# Nanobody mutations against UniProt Q9FT69

The target is the protein with UniProt accession Q9FT69, possibly a single domain of it.

Target sequence: LSTWVAHKDCLVLAATGSGKSLCFQIPALLTGKVVVVISPLISLMHDQCLKLSRHKVSACFLGSGQLDNCIEEKAMQGMYQIIYVCPETVVRLIKPLQKLAKTHGIALFAIDEAHCVSKWGHDFRPHYRKLSVLRENFCASNLEFLEYDVPIMALTATATVNVQEDILESLHLSKET

Starting nanobody, numbered sequentially along the chain: QLQLVETGGGLVKPGGSLRLSCVVSGFTFSSYDMAWVRQAPGKELEWVSNILPSGGKIAYRDSVKGRFTISTDNAKNTLYLQMSSLKPEDTAVYYCARYSKDMDKTMFDYWGQGTQVTVSS

A model of the two together, with the target as the first chain:
């Protein structure tokens, strides 16, 4: 969490069930800014939104299985503190997310299950390799209203050294640990 | 008066089958997205499957794909979950739930009372 306070990217290596989702949920609560979470599985997004709803944290998910387009519009208008999206959806929503960053602020992008970016891993998902667009489109050099780059937090429970290096390189993350 | 009532639970041996029903009243059933959510003893709520109004958008949790089938009968205002190849891990209370239209307050705005499914030898 201290890395996020310093506005820097990070890679979080934490076992399943160790509470790694708190690493991106707490910044949303502390700042009042939106946190965007990229997740590969509908079931993960559903379970997280359900859990957050019970704790009265406003959250939504966007992607396959989404109920209607009103949720997407409301999310881009800043109505949800935490927005879960699948990888292909976040790539489609870059421009609306830039507007959201301007109007409400985006505290960070969290890339959950970040090992999915690596062809070295068991669970490779090609859309994850496109997530480098987040750095490109949310850096202070490209958006005048940003004082600093929007931090990217990559999270995974299972990563060999090769997978960790592939995550950092593919997502264009700084190599701070 | 809005109600969701689950039935069809019970005790079954591993490999067996059950069909859960959720009878709906008090709203236009075909206008709302519906889900099955379960809770095993001592565990958190777990989404199982959903079905959208067109009947063409259906999703399943990976651990139940190929074993569970969600369906509806609009004439009877009933949501079904056909469960086959049941495993002890499927033991839980199963709820039907209605999605909130805007999710800004809660994901599901109405829940049934639940029906117990126990898979045990």
């Amino acid at each position: 969490l201290s890395t996020w306070v310093a506005h820097k990217d990070c890679l979080v290596l934490a076992a399943t069930g160790s509470g790694k989702s708190l690493c991106f949920q707490i910044p949303a609560l502390l700042t009042g800014k939106v946190v965007v979470v990229i997740s590969p599985l509908i079931s993960l997004m559903h379970d997280q939104c359900l859990k957050l709803s019970r704790h009265k944290v406003s959250a939504c998910f966007l992607g396959s299985g989404q109920l209607d387009n009103c949720i997407e519009e409301k999310a881009m208008q800043g109505m949800y503190q935490i927005i879960y999206v699948c990888p292909e959806t976040v790539v489609r929503l870059i421009k609306p997310l830039q507007k959201l960053a301007k109007t409400h602020g985006i505290a960070l992008f969290a890339i959950d299950e970040a090992h999915c970016v690596s062809k070295w891993g068991h669970d490779f998902r090609p859309h994850y390799r496109k997530l480098s667009v987040l750095r490109e489109n949310f850096c202070a050099s490209n958006l005048e209203f940003l004082e600093y780059d929007v931090p990217i937090m990559a999270l995974t429970a299972t990563a060999t050294v090769n997978v960790q290096e592939d995550i950092l390189e593919s997502l264009h993350l700084s190599k701070e640990t | 008066q809005l109600q969701l009532v689950e039935t069809g639970g019970g005790l079954v041996k591993p490999g067996g089958s059950l069909r859960l029903s959720c009878v709906v009243s008090g709203f236009t059933f075909s206008s709302y997205d519906m889900a099955w959510v379960r809770q095993a003893p001592g565990k958190e709520l777990e989404w199982v499957s959903n079905i959208l109004p067109s009947g063409g958008k259906i999703a399943y949790r990976d651990s139940v794909k190929g074993r569970f089938t969600i369906s509806t009968d609009n004439a009877k205002n009933t949501l079904y979950l056909q469960m086959s190849s049941l495993k002890p891990e499927d033991t839980a209370v199963y709820y039907c739930a209605r999605y909130s239209k805007d999710m800004d307050k809660t994901m599901f705005d109405y829940w049934g009372q639940g029906t117990q499914v126990t898979v045990s030898s």

All structures and binding outcomes here are predicted by computation rather than measured.

## CDR3 and its neighbours

In the computational model, does K101Y/D104F/M107S tighten or loosen the complex? In the binder's CDR3, K101 grazes target I71 and D104 rests on target Y80. Binder M107 lies against target H46, C49, L50 and F61, with a backbone hydrogen bond to S53.

It loosens the modelled complex greatly, so the starting design remains the running best. No reliable pose emerges. Serine probably cannot fill methionine's largely hydrophobic site, though any of the three mutations could contribute.

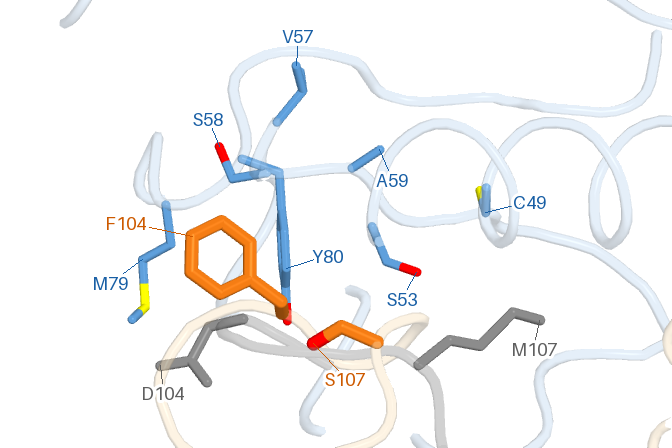
M107S and D104F with target C49, S53 and Y80, showing old side chains in gray, new ones in orange and target residues in blue. Throughout, dashed lines are the polar contacts of just the one model drawn; the discussion ignores those that don't recur across predictions.

Should you prioritize D33Q/N50Y/F108W when choosing binders to make? Binder D33, in CDR1, touches target L67. Binder N50, in CDR2, brushes target H46 and G65, and CDR3's F108 sits against target L50.

No, deprioritize it: predicted binding falls sharply, and the binder cannot be placed with confidence. All three side chains grow, so crowding is plausible but unproven.

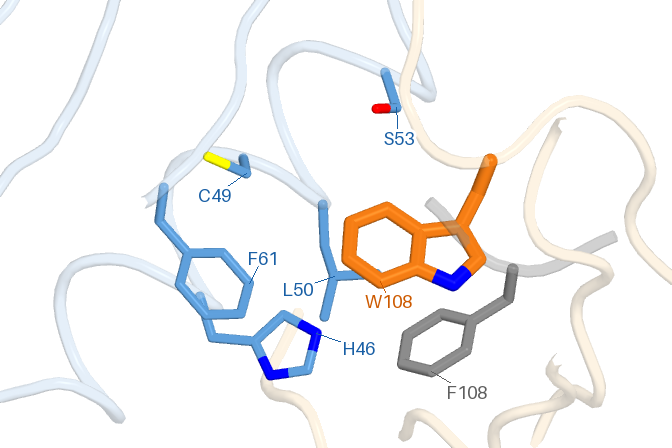
F108W with target H46, C49, L50, S53 and F61.

True or false: D33N/K57R/D104H is predicted to outperform the running best? Binder D33 and D104 touch target L67 and Y80 respectively, while K57, in CDR2, has no stable partner.

True, it is predicted to bind better, and all three mutations carry forward. Binder R57 lies against target L67 and hydrogen-bonds to N69 and the backbone of Q66 and L67. Binder H104 meets target M79 and Y80 and makes a backbone hydrogen bond to S58. Binder N33 only skims target L67 and D68, and framework E44 loses its salt bridge and packing with target K51. Arginine's several hydrogen-bond donors may suit this target loop, but its contribution is not isolated.

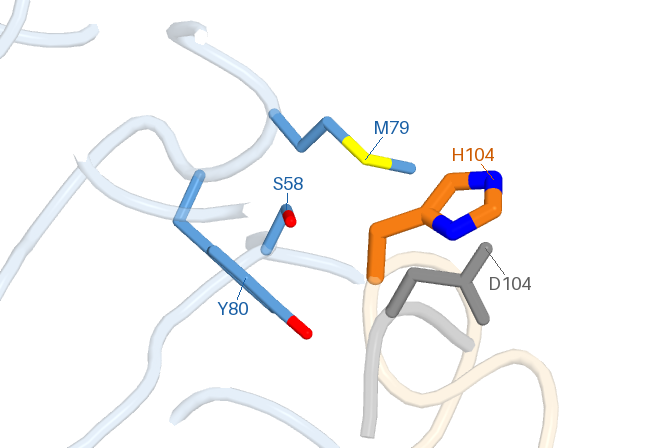
D104H with target S58, M79 and Y80.

Does N33D/H104D/F108E retain, exceed or fall short of the running best's predicted binding? Binder N33 skims target L67 and D68, H104 meets target S58, M79 and Y80, and F108 now touches target H46 and L50.

It falls far short in the model, with no dependable pose. A carboxylate against target L50 would probably be costly, although the two restored aspartates confound that reading.

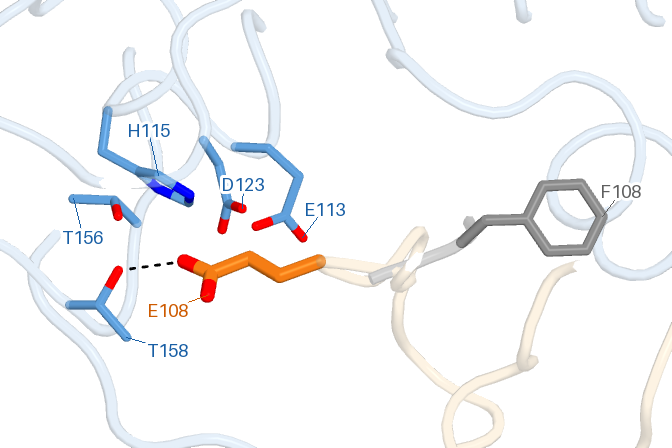
F108E with target E113, H115 and D123.

Does N33D/H104D/F108A tighten or loosen the modelled complex? The same binder residues change, but alanine now replaces the ring lying against target H46 and L50.

It loosens the predicted complex severely, again leaving the pose uncertain. Charge at binder position 108 is therefore not needed for such a drop. Losing the ring, restoring the aspartates, or both could explain these two rounds.

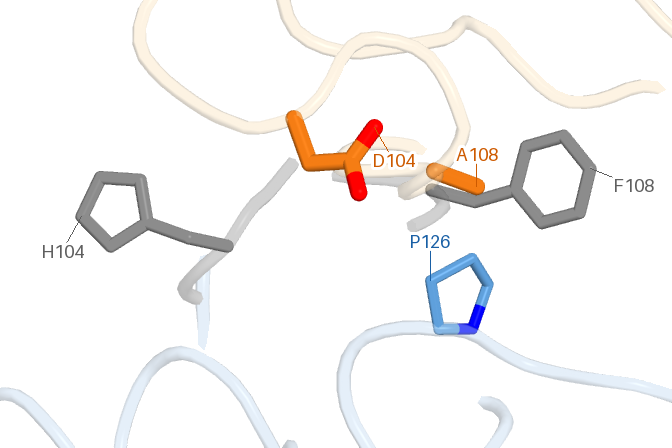
H104D and F108A with target P126.

Does N33D/N50Q/H104D deserve priority for production? Binder N50 now rests on target L67, which N33 grazes, and H104 lies against target M79 and Y80.

No, expected binding drops steeply, and no convincing pose is found. Binder F108 is intact here, which casts suspicion on the recurring aspartates, though the longer glutamine may also fit poorly.

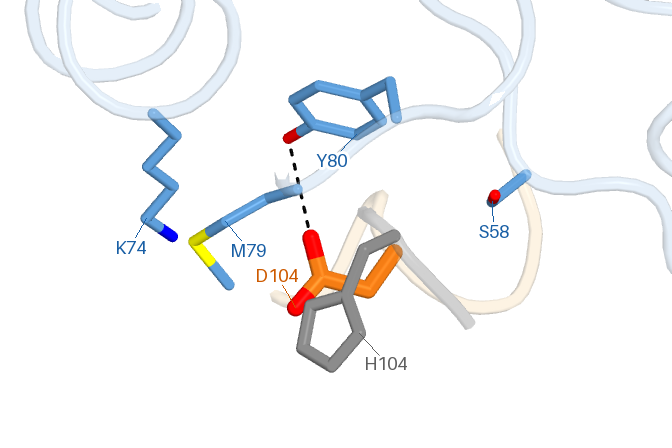
H104D with target S58, K74, M79 and Y80.

True or false: M107K would beat the running best in the model? Binder M107 nestles against H46, C49 and L50 on a target helix, and its backbone hydrogen-bonds to target S53.

False, it is predicted to underperform badly, with no trustworthy pose. This single mutation shows that the position matters in its own right. Lysine is long and flexible like methionine, so the likely problem is burying its charge against a largely nonpolar patch.

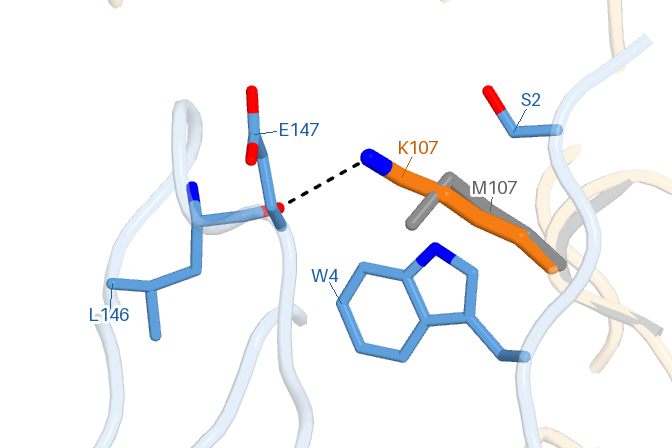
M107K with target S2, W4, L146 and E147.

Is N33D/R57Q/H104D expected to retain, exceed or fall short of the running best's binding? Binder R57 engages target Q66, L67 and N69, with N33 near target L67 and H104 on target M79 and Y80.

Its computed binding falls far short, and its placement is unresolved. Glutamine may be too short to reproduce arginine's hydrogen bonds. However, every round containing N33D/H104D has fared very poorly, so R57Q cannot be singled out.

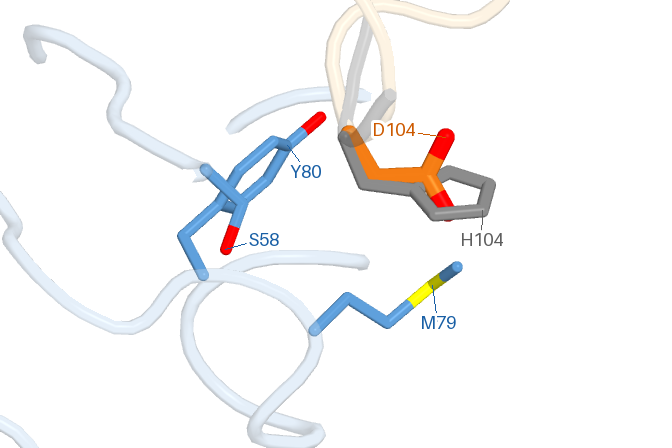
H104D with target S58, M79 and Y80.

## The target surface around I71 and Y80

In the model, does M103W tighten or loosen the complex? Binder M103, in CDR3, touches only target I71.

It tightens the predicted complex and joins the running best. W103 spreads across target C60, F61, Q66, I71 and Y80. Binder K101 gains a backbone hydrogen bond to target K74, while H104 loses its own to target S58. The broad indole ring probably covers a partly hydrophobic surface that methionine left open.

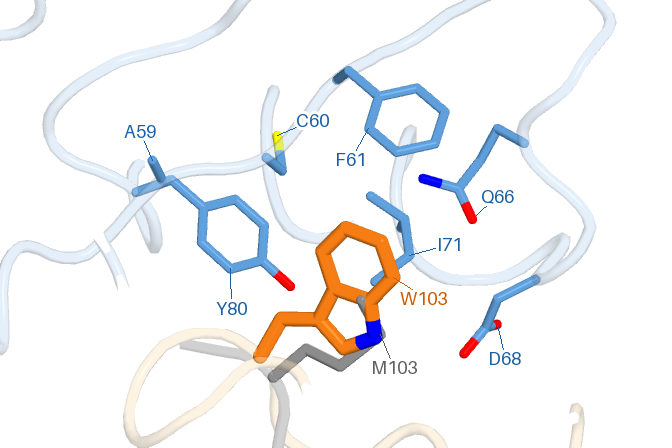
M103W with target C60, F61, Q66, I71 and Y80.

Should W103I move up your list of binders to make? It puts a branched aliphatic side chain in place of the ring spanning target C60, F61, Q66, I71 and Y80.

No, predicted binding falls, and tryptophan stays. I103 reaches only target M79 and Y80. Binder K101 and T106 lose their hydrogen bonds to target K74 and S53, and H104 no longer packs against target M79, although binder E44 regains contact with target K51. Hydrophobicity alone seems insufficient without a broad ring.

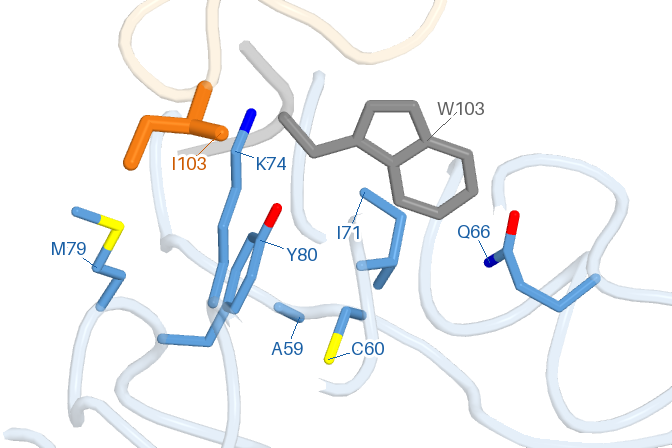
W103I with target C60, I71, M79 and Y80.

## CDR2 and the target loop around L67

True or false: L52N would outperform the running best in predicted binding? Binder L52, in CDR2, now makes only glancing contact with target L67.

True, modelled binding improves, and L52N is kept. N52 touches target L67 just as lightly, while binder N33 now settles against that leucine. The contacts do not clearly explain the gain, though a polar side chain might help neighbouring residues sit better.

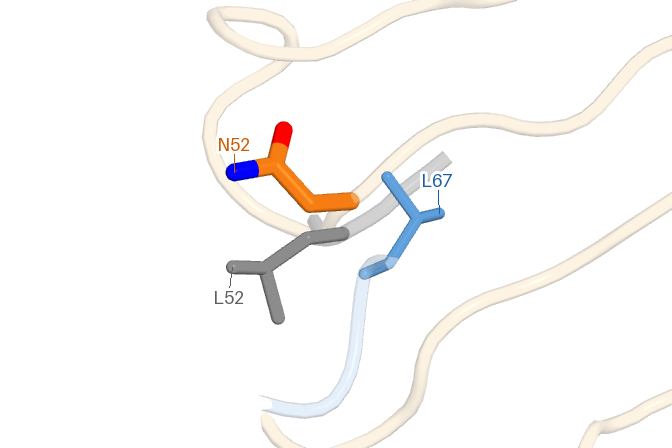
L52N with target L67.

Does N50F/R57L/Y99I retain, exceed or fall short of the running best's modelled binding? Binder N50 and R57 both rest on target L67. N50 hydrogen-bonds to the target's G65 backbone, R57 to its Q66 backbone and N69, and CDR3's Y99 to its H46.

It falls short by a wide predicted margin, with no credible pose. None of the new side chains can form those hydrogen bonds, which suggests that the polar contacts matter as a group.

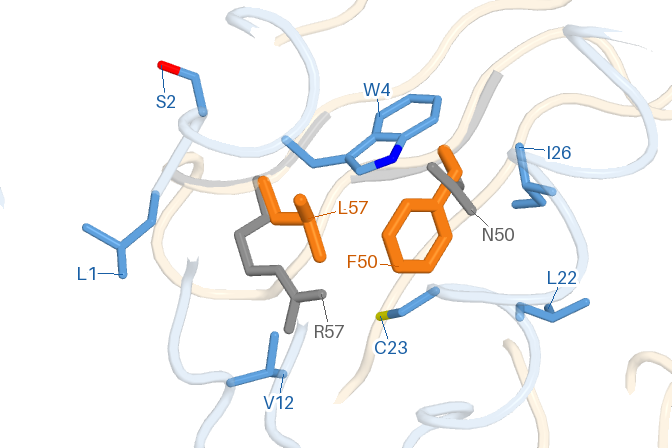
R57L and N50F with target W4, V12, L22 and I26.

## CDR3 between target H46 and Y80

Does W103Y tighten or loosen the computed complex? Binder W103 covers target C60, F61, Q66, I71 and Y80.

Neither: predicted binding is about the same, and the running best keeps tryptophan. Y103 hydrogen-bonds to target D68 and lies against D68, C70, I71, K74 and M79, while binder H104 loses its packing with target M79. A different aromatic ring can apparently compensate through different contacts, where isoleucine could not.

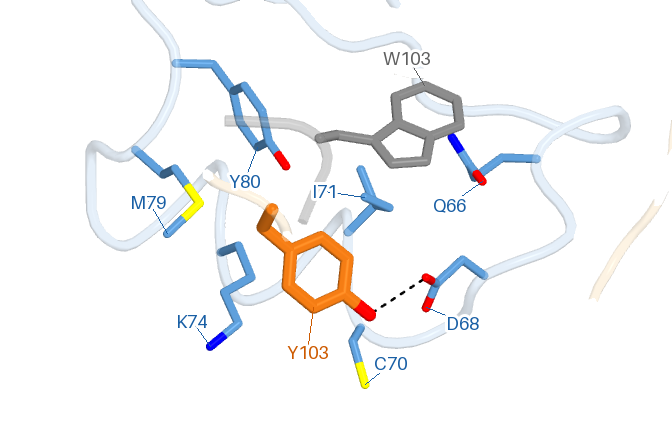
W103Y with target D68, C70, I71, K74 and M79.

Is Y99D/S100K/W103Y worth prioritizing? In the binder's CDR3, Y99 hydrogen-bonds to target H46, S100 brushes target D68, and W103 covers the patch around target F61 and I71.

No, predicted binding falls a long way. Neither D99 nor K100 finds a lasting partner, while Y103 touches target C60, I71 and Y80, with a backbone hydrogen bond to Y80. Binder N33 and L45 lose their packing on target L67 and L50, and N50 loses its bond to target G65. Binder W47 gains a hydrogen bond to target H46 and binder A59 meets target G65, but binder D102 approaches the like charge of target D68. Since W103Y alone is tolerated, Y99D, S100K or both are probably responsible.

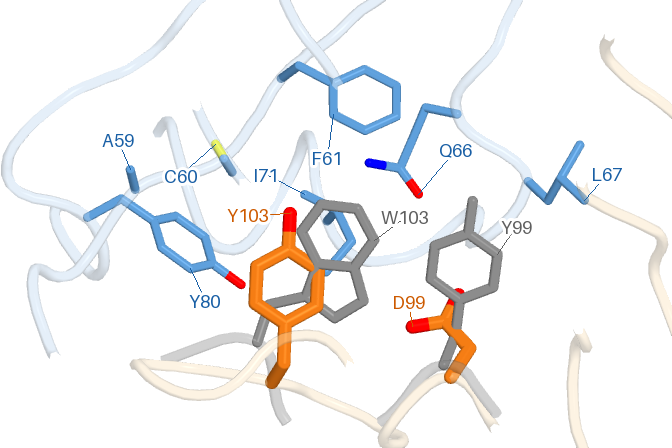
W103Y and Y99D with target C60, L67, I71 and Y80.

## The whole interface

The overall best design carries D33N/L52N/K57R/M103W/D104H. It is predicted to bind far better than the start, with a confidently modelled interface.

Its sequence: QLQLVETGGGLVKPGGSLRLSCVVSGFTFSSYNMAWVRQAPGKELEWVSNINPSGGRIAYRDSVKGRFTISTDNAKNTLYLQMSSLKPEDTAVYYCARYSKDWHKTMFDYWGQGTQVTVSS

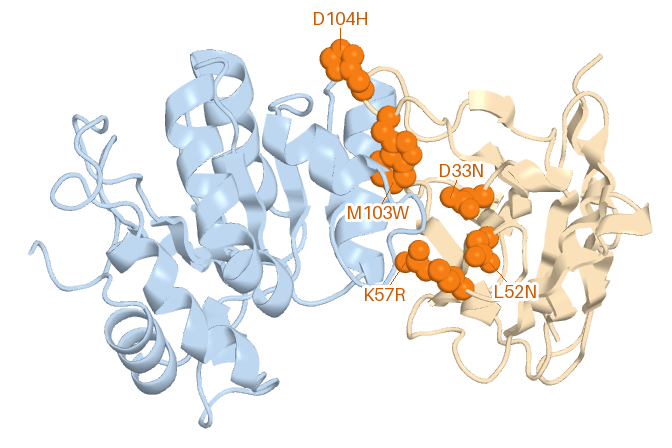
The whole final complex, with the target in pale blue, the binder in pale orange and side chains that differ from the start as orange spheres.

Along the target helix bearing H46 and L50, the predictions favor hydrophobic cover from binder M107 and F108, with the clearest evidence for M107. Framework L45, W47 and W111 extend that cover. Binder Y99 and T106 hydrogen-bond to target H46 and S53, and binder R61 forms a salt bridge with target D47.

Near target I71, they favor a large aromatic at binder position 103, either tryptophan or tyrosine. Around the target loop from G65 to N69, they favor polar binder residues: asparagine at 33, 50 and 52, and arginine at 57. Binder H104 adds packing and a hydrogen bond at target M79. Among these polar choices, only N52 is tested alone.

The predictions argue against lysine at binder position 107 and isoleucine in place of the ring at 103. Less certainly, because the mutations come in groups, they disfavor replacing F108, restoring aspartate at both 33 and 104, and removing the hydrogen-bonding side chains at 50, 57 and 99.